# Fitting a nanobody to a bacterial thioesterase domain

A site that mixes exposed backbone, charged side chains and small nonpolar patches poses a chemical problem: a binder must cover the greasy parts while replacing the hydrogen bonds that polar groups made with water. Here the site spanned a helix end, loops and strands of a bacterial thioesterase domain-containing protein, and the binder was a nanobody. All structures and binding effects were computed, so experiments might show something different.

Target sequence: MNENQAKDAFQQALSSYSQDFGTFFLARLLALEVEYDDHTCRVTMPVKDFEFNPQGSLHGGVIATVLDISMGHLINRHVGPGATLDMNVQYLKPARSGQVVATATFIRQGRQICFVRSEMKDADGALIASATSTWKVL

Starting nanobody: ELQLVESGGGLVQAGGSLTVSCAASGFTFQDHAMGWSRQAPGKERELVAYIATAGRAKYEDTVKGRFTISRDNAKNTLYLQMNSLKPEDTAMYYCARIDGGWEPKFYWGQGTQVTVSG

This is the structural model for those sequences.
């Protein structure tokens, strides 16, 4: 593992975070960038080796974290306060370098329940992972 | 330090209109859902409206069509325009910051009194 890269990421997170959407410590540690369209939330994460499983690709937990953040930011942006009820993740291809982008969209916006999807792709557009999630909303 | 300061309450006759406002400080206003709750004497506080960061609003059924929530992110100000007021709308109205998650968290202001007579 590149320890200097990990130390730099940690220091950048400590110096720049606030506990809000888009800026909380974990988002800064992973160097997440969040962009919105009218119907989507895209979260971009650079792939760093401190995010890896022992086999040298993005840890499934890190992938799930980014997918969840993308869906939570989508909900927060367009619907308001909500909470995850479940999340199902399918892991389709390893990611080892470059960056990944999780794109969250609504499957259905109900009055009290939202169904959302997020797909993570690498820079070549290959599908790394896919999630569906059910959210209760206020 | 997070502060929410409501203003604009008062006495109004039934059928009338009133706008209450909330000045927010101590946090990044544009990144948070905001809402209005009310508490009538002897009743529990109830959320009557909230507005997401992108401007989508949600209303309780009893105020839908009569109340309009809005936000001005440049002025860090939340508004509630109340039309066709009824005596049952009489309550202390509280501005709220609403953080989502597994258990939603509310941060309240001091409130402004709205009294509807007649």
């Amino acid at each position: 593992m590149n320890e200097n890269q990990a130390k730099d990421a940690f220091q950048q997170a400590l110096s720049s975070y606030s506990q809000d959407f888009g800026t909380f410590f974990l988002a800064r540690l992973l160097a997440l960038e969040v962009e919105y369209d009218d119907h989507t939330c895209r979260v971009t994460m650079p792939v760093k080796d401190f995010e890896f499983n022992p086999q040298g690709s993005l840890h499934g937990g890190v992938i799930a974290t980014v997918l969840d953040i993308s869906m939570g930011h989508l909900i927060n942006r367009h619907v308001g306060p909500g909470a995850t009820l479940d999340m199902n993740v399918q892991y389709l291809k390893p990611a080892r370098s470059g960056q990944v982008v999780a794109t969250a969209t609504f499957i259905r916006q109900g009055r009290q329940i939202c169904f959302v999807r997020s797909e993570m792709k690498d820079a070549d557009g290959a599908l790394i992972a896919s999630a569906t999630s059910t959210w209760k909303v206020l | 330090e997070l502060q929410l300061v409501e203003s604009g309450g008062g006495l109004v006759q039934a059928g009338g209109s009133l706008t209450v406002s909330c000045a927010a400080s101590g946090f990044t206003f544009q990144d948070h859902a905001m809402g209005w709750s009310r508490q009538a004497p002897g009743k529990e506080r109830e959320l009557v409206a909230y507005i997401a960061t992108a401007g989508r609003a949600k209303y309780e059924d009893t105020v839908k069509g009569r109340f309009t929530i809005s936000r001005d992110n440049a002025k860090n100000t939340l508004y509630l325009q109340m039309n066709s007021l009824k005596p049952e709308d009489t309550a202390m109205y509280y501005c709220a910051r609403i953080d989502g998650g597994w258990e939603p968290k509310f941060y309240w202001g001091q409130g402004t009194q709205v009294t509807v007579s007649g």

Numbering runs sequentially along each chain, without an antibody scheme. In the starting model, the binding loops (CDR1, CDR2 and CDR3) and part of the framework surrounded target Pro81 and Leu138, with polar contacts reaching target Asp20, Arg77, Gly82, Gln109 and Arg111. Each mutant was compared with the parent sequence, meaning the best design up to that point.

## 1. K58R and G101S

This mutant underperformed badly in silico. Binder Lys58 had hydrogen-bonded to the backbone of target Arg111 and Leu138, while binder Gly101 had paired backbone to backbone with target Gly82. The mutant could not be placed reliably, and either substitution might have been responsible.

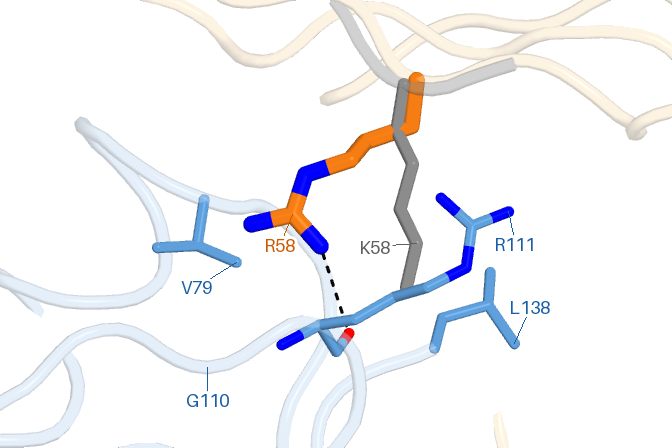
K58R is shown near target Val79, Arg111 and Leu138, with the old side chain gray, the new one orange and target residues blue. These views use one predicted model apiece and draw its polar contacts as dashes; the description keeps to bonds found in a majority of the models.

## 2. R56I and D99P

The pair came out far behind in the prediction, with no dependable binding geometry. Isoleucine could not reproduce the hydrogen bond from binder Arg56 to target Gln109. Binder Asp99 had only grazed target Pro81, but proline restricts the backbone and may have reshaped CDR3.

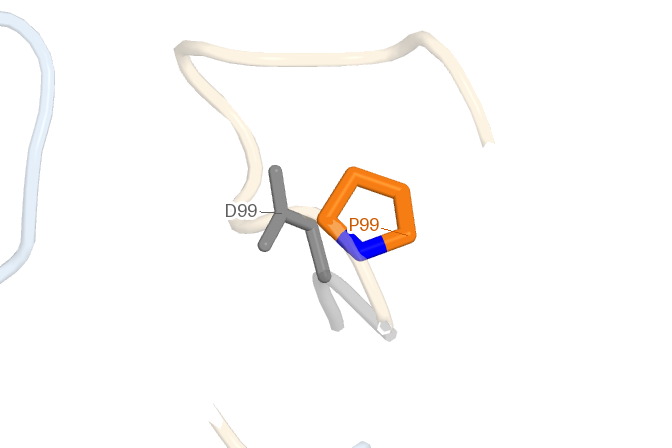
D99P is overlaid on the earlier pose, with no target residue near enough to draw.

## 3. A54D and R56D

The calculation strongly disfavored the two aspartates and left the complex uncertain. Binder Ala54 had rested against target Arg77, their backbones hydrogen-bonded, and binder Arg56 had bonded to target Gln109. Even near an arginine, carboxylates may have cost too much to strip of water.

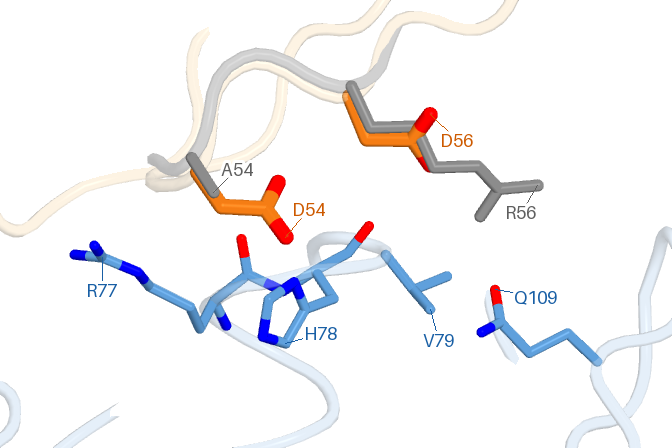
A54D and R56D are overlaid on the earlier pose beside target Arg77, His78, Val79 and Gln109.

## 4. G101Y and W102T

This CDR3 mutant was predicted to bind much more weakly. Binder Gly101 had bonded to the backbone of target Gly82, and binder Trp102 had leaned on target Leu85. Without a trustworthy new pose, added bulk at one position could not be separated from lost bulk at the other.

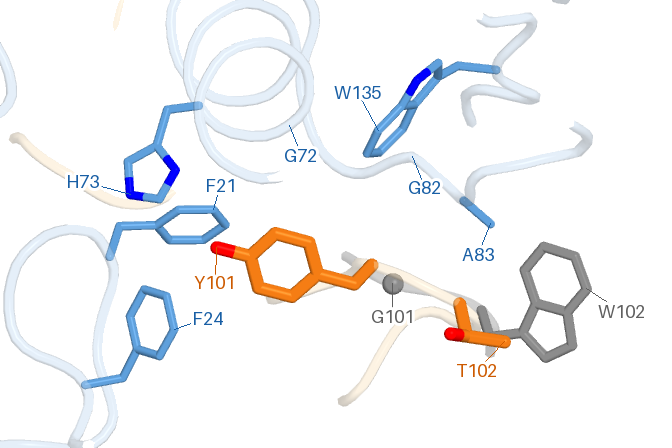
G101Y and W102T appear with target residues including Phe21, His73, Gly82 and Trp135.

## 5. R97F and G100N

By the score, this mutant was far inferior. Binder Arg97 had only brushed target Asp20, as binder Gly100 had target Pro81 and Gly82. Such faint contacts did not explain why the mutant lacked a credible placement.

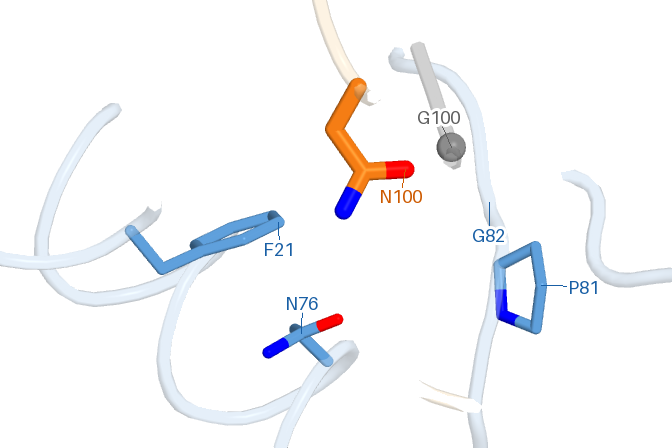
G100N is superimposed on the earlier pose near target Phe21, Asn76, Pro81 and Gly82.

## 6. I98L

This single mutation came out far behind in the prediction. Binder Ile98 had nestled against target Pro81 and Leu138, whereas the leucine mutant found no convincing fit. The two residues are equal in size, so the position of the branch probably mattered, either for packing or for loop shape.

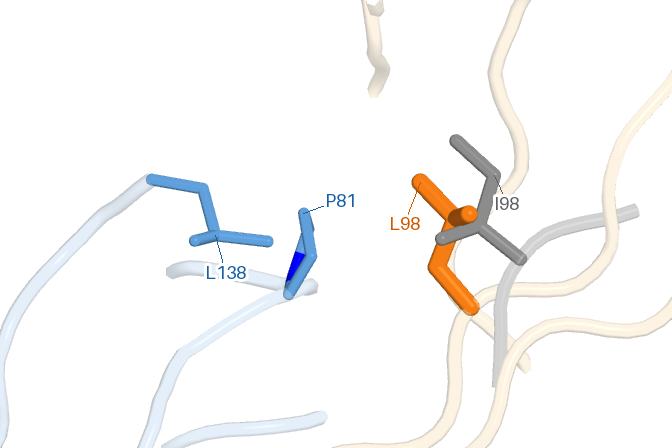
I98L is shown beside target Pro81 and Leu138.

## 7. R56K and W102T

This mutant outperformed the start in silico and became the parent sequence. Binder Lys56 only skimmed target His78 and Gln109, without the arginine's hydrogen bond. Binder Thr102 traded tryptophan's contact with target Leu85 for a bond from its own backbone to target Lys136. Target Asp20 lost its hydrogen bond to binder His32 but gained a salt bridge with binder Arg97.

Neither mutation could be credited alone, although the tolerance of W102T here cast suspicion on G101Y in mutant 4.

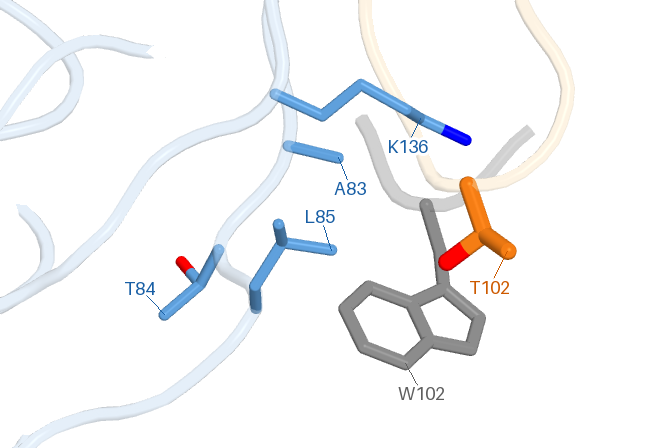
W102T appears with target Ala83, Thr84, Leu85 and Lys136.

## 8. T53P

The calculation favored T53P, which was carried forward. Binder Thr53 had scarcely reached target Asn76 and Arg77. Proline settled against both, and binder Ala54 gained contact with target His78. The ring plausibly supplied a compact packing surface while steadying CDR2 against the helix.

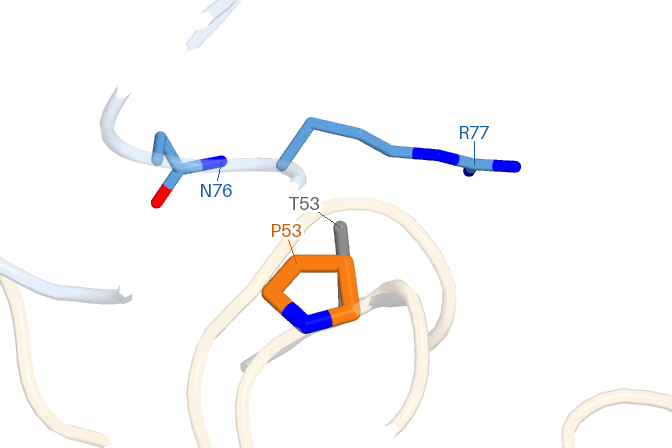
T53P is shown next to target Asn76 and Arg77.

## 9. F27Y and P53L

Much weaker binding was predicted for this pair. Binder Leu53 kept contact with target Arg77 but not Asn76, and binder Tyr27 lost phenylalanine's marginal contact with target Asp20. Two hydrogen bonds present by then in the parent sequence disappeared, from binder Asp31 to target Asn76 and from binder Lys56 to target Gln109. A salt bridge gained between binder Asp61 and target Arg111 apparently could not compensate.

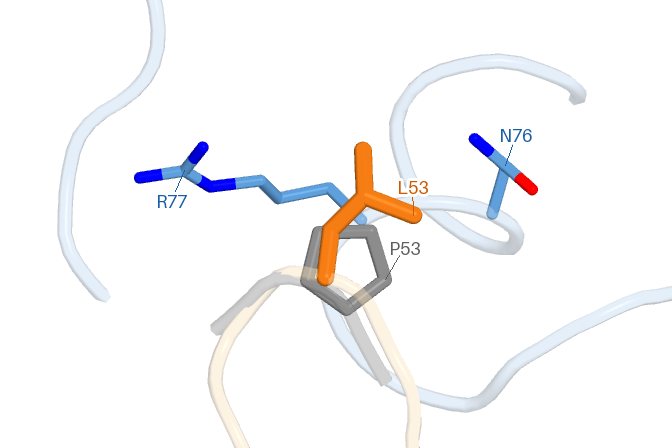
P53L is shown next to target Asn76 and Arg77.

## 10. Y50H and G101L

These mutations were heavily disfavored by the calculation. Binder Tyr50 had covered target Pro81 and Leu138 and bonded to the latter's backbone, while histidine kept only the Leu138 packing. Binder Leu101 touched target Pro81, Gly82 and Lys136 through Leu138, but lacked glycine's backbone bond to Gly82. Broader contact seemed a poor exchange for well-aligned hydrogen bonds.

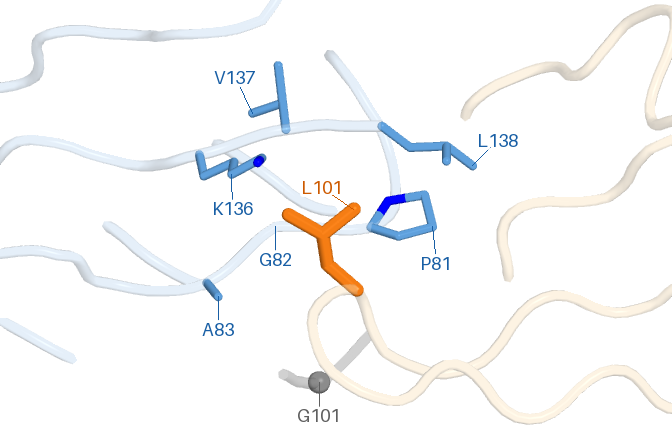
G101L appears near target Pro81, Gly82 and Lys136 through Leu138, with the old binder overlaid on the new pose.

## 11. Q30W

Q30W came out about level in the prediction and was not kept. Like glutamine, tryptophan at binder position 30 made only glancing contact with target Arg77, suggesting that the position was too peripheral for a large ring to help.

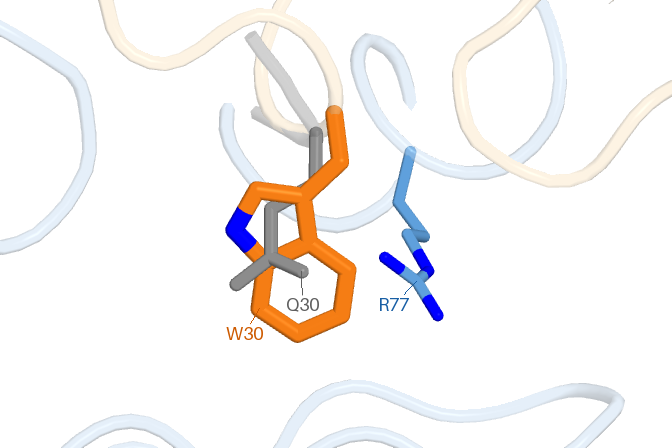
Q30W is shown with target Arg77.

## 12. A52V and P104V

The double valine mutant underperformed in silico. Binder residue 52 shifted from target Val79 to Arg77, His78 and Gly80, while binder residue 104 added target Pro81 and Gly82 to its Leu138 contact. Binder Thr28 and Gly101 gained hydrogen bonds to target Asp20 and Thr84, respectively. However, binder Lys56 lost its bond to target Gln109, and binder Lys58 released the backbone of target Arg111 and Leu138. Extra bulk may have displaced CDR2.

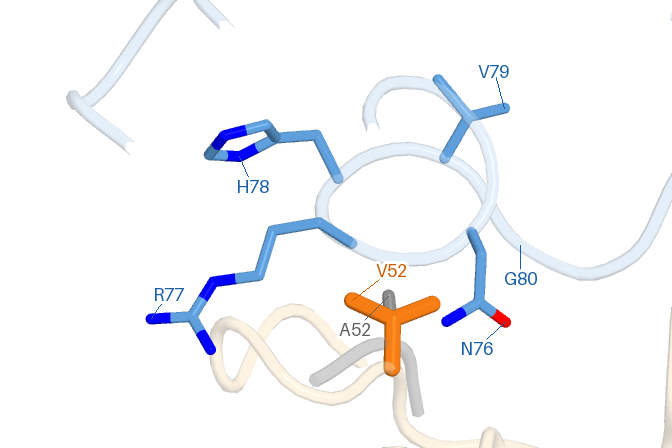
A52V appears alongside target Asn76 through Gly80.

## 13. Y50D and P53V

This mutant was greatly inferior by the score, and its position on the target was unresolved. It removed the binder's aromatic ring from target Pro81 and Leu138, and its proline from target Asn76 and Arg77. Placing a charge against the nonpolar patch was one plausible cost.

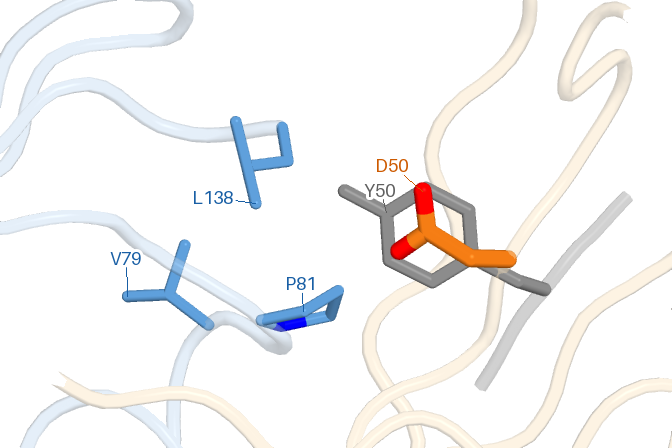
Y50D is shown with target Val79, Pro81 and Leu138.

## 14. Y50L

Predicted binding was essentially unchanged by Y50L, and the parent sequence stayed. Binder Leu50 still lay against target Pro81, though it lost tyrosine's packing and hydrogen bond with target Leu138. That bond therefore seemed dispensable when nonpolar contact with Pro81 remained.

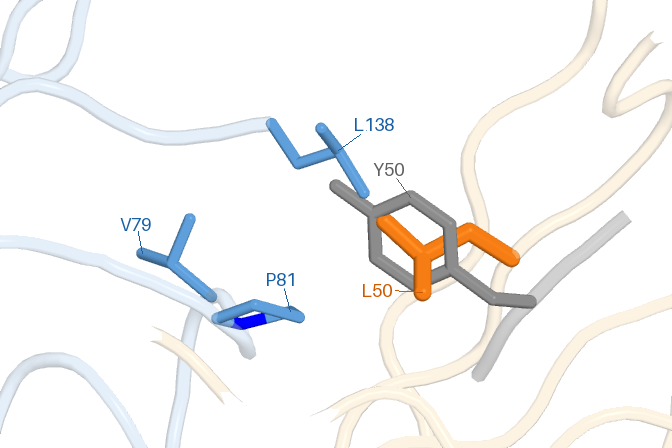
Y50L is shown with target Val79, Pro81 and Leu138.

## 15. Y50L and K58W

Together these came out far behind in the prediction. Binder Leu50 contacted target Pro81 and Leu138, but binder Trp58 made no lasting contact, forfeiting lysine's bonds to the backbone of target Arg111 and Leu138. Because Y50L alone was neutral, K58W was the likely cause, at least alongside leucine. A flexible amine can reach backbone oxygens that a rigid ring cannot.

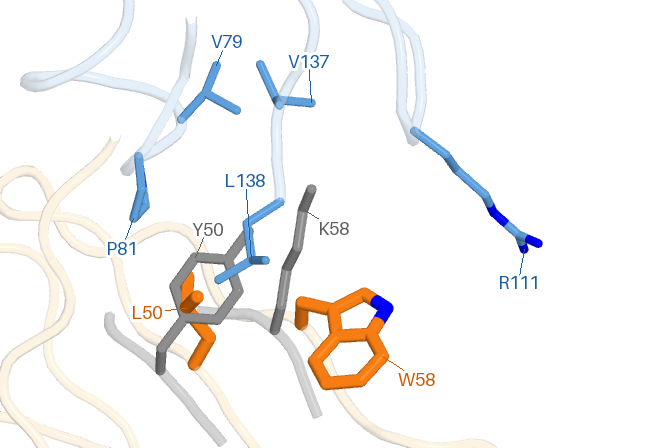
Y50L and K58W appear with target residues including Pro81, Arg111 and Leu138.

## 16. R97N and I98Y

The mutant underperformed by a wide margin in silico and yielded no reliable complex. Asparagine could not preserve the salt bridge from binder Arg97 to target Asp20. Tyrosine may also have been too large for the space binder Ile98 had filled beside target Pro81 and Leu138.

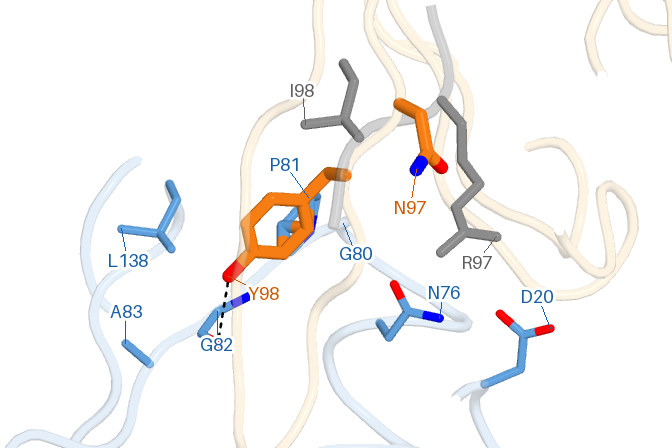
R97N and I98Y appear with target residues including Asp20, Pro81 and Leu138.

## 17. Q30S and A33N

This mutant was predicted to bind more tightly, and both mutations were kept. Binder Ser30 gave up a faint contact with target Arg77. Where binder Ala33 had simply touched target Pro81, asparagine lay against Gly80 and Pro81 and hydrogen-bonded to both the side chain and backbone of target Asn76. Those bonds offered a plausible explanation, though neither mutation was tested alone.

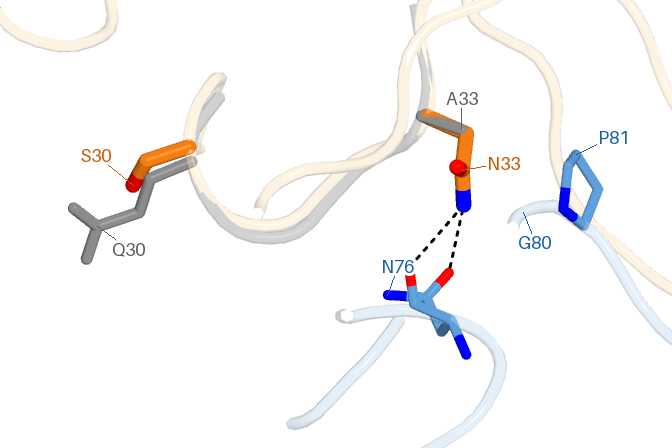
A33N and Q30S are shown with target Asn76, Gly80 and Pro81.

## What the target wanted from a binder

The best design was mutant 17, which carried Q30S, A33N, T53P, R56K and W102T. It came out far ahead of the start in the prediction, with a confidently modelled interface.

Final sequence: ELQLVESGGGLVQAGGSLTVSCAASGFTFSDHNMGWSRQAPGKERELVAYIAPAGKAKYEDTVKGRFTISRDNAKNTLYLQMNSLKPEDTAMYYCARIDGGTEPKFYWGQGTQVTVSG

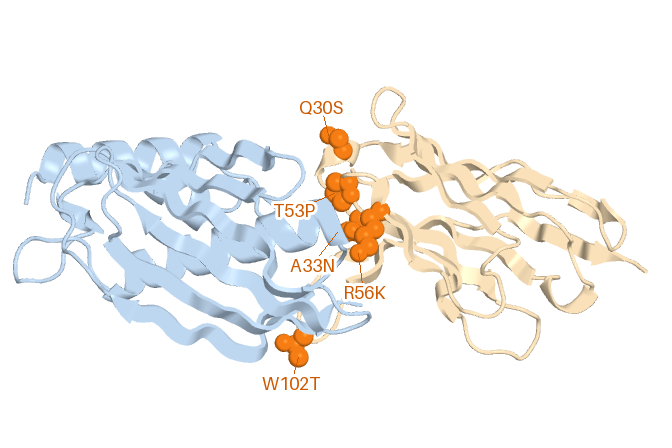
The final complex shows the target in pale blue and the binder in pale orange, with side chains that differ from the start as orange spheres.

The predictions favored closely fitted nonpolar cover for target Pro81 and Leu138, supplied by binder Ile98, Leu47 and either tyrosine or leucine at position 50. Against the target helix, they favored the binder's compact run of Ala52, Pro53 and Ala54.

Around that center, the favored design satisfied polar groups, especially backbone. Binder Gly101 paired with target Gly82, and binder Lys58 reached target Arg111 and Leu138. Binder Asn33 and Lys56 bonded to target Asn76 and Gln109, respectively, while binder Arg97 and Asp61 formed salt bridges with target Asp20 and Arg111.

The calculations argued against reshaping binder Ile98 or replacing Lys58. On the weaker evidence of paired mutations, they also discouraged giving position 101 a side chain, putting aspartate into CDR2, or adding bulk at positions 52 and 53.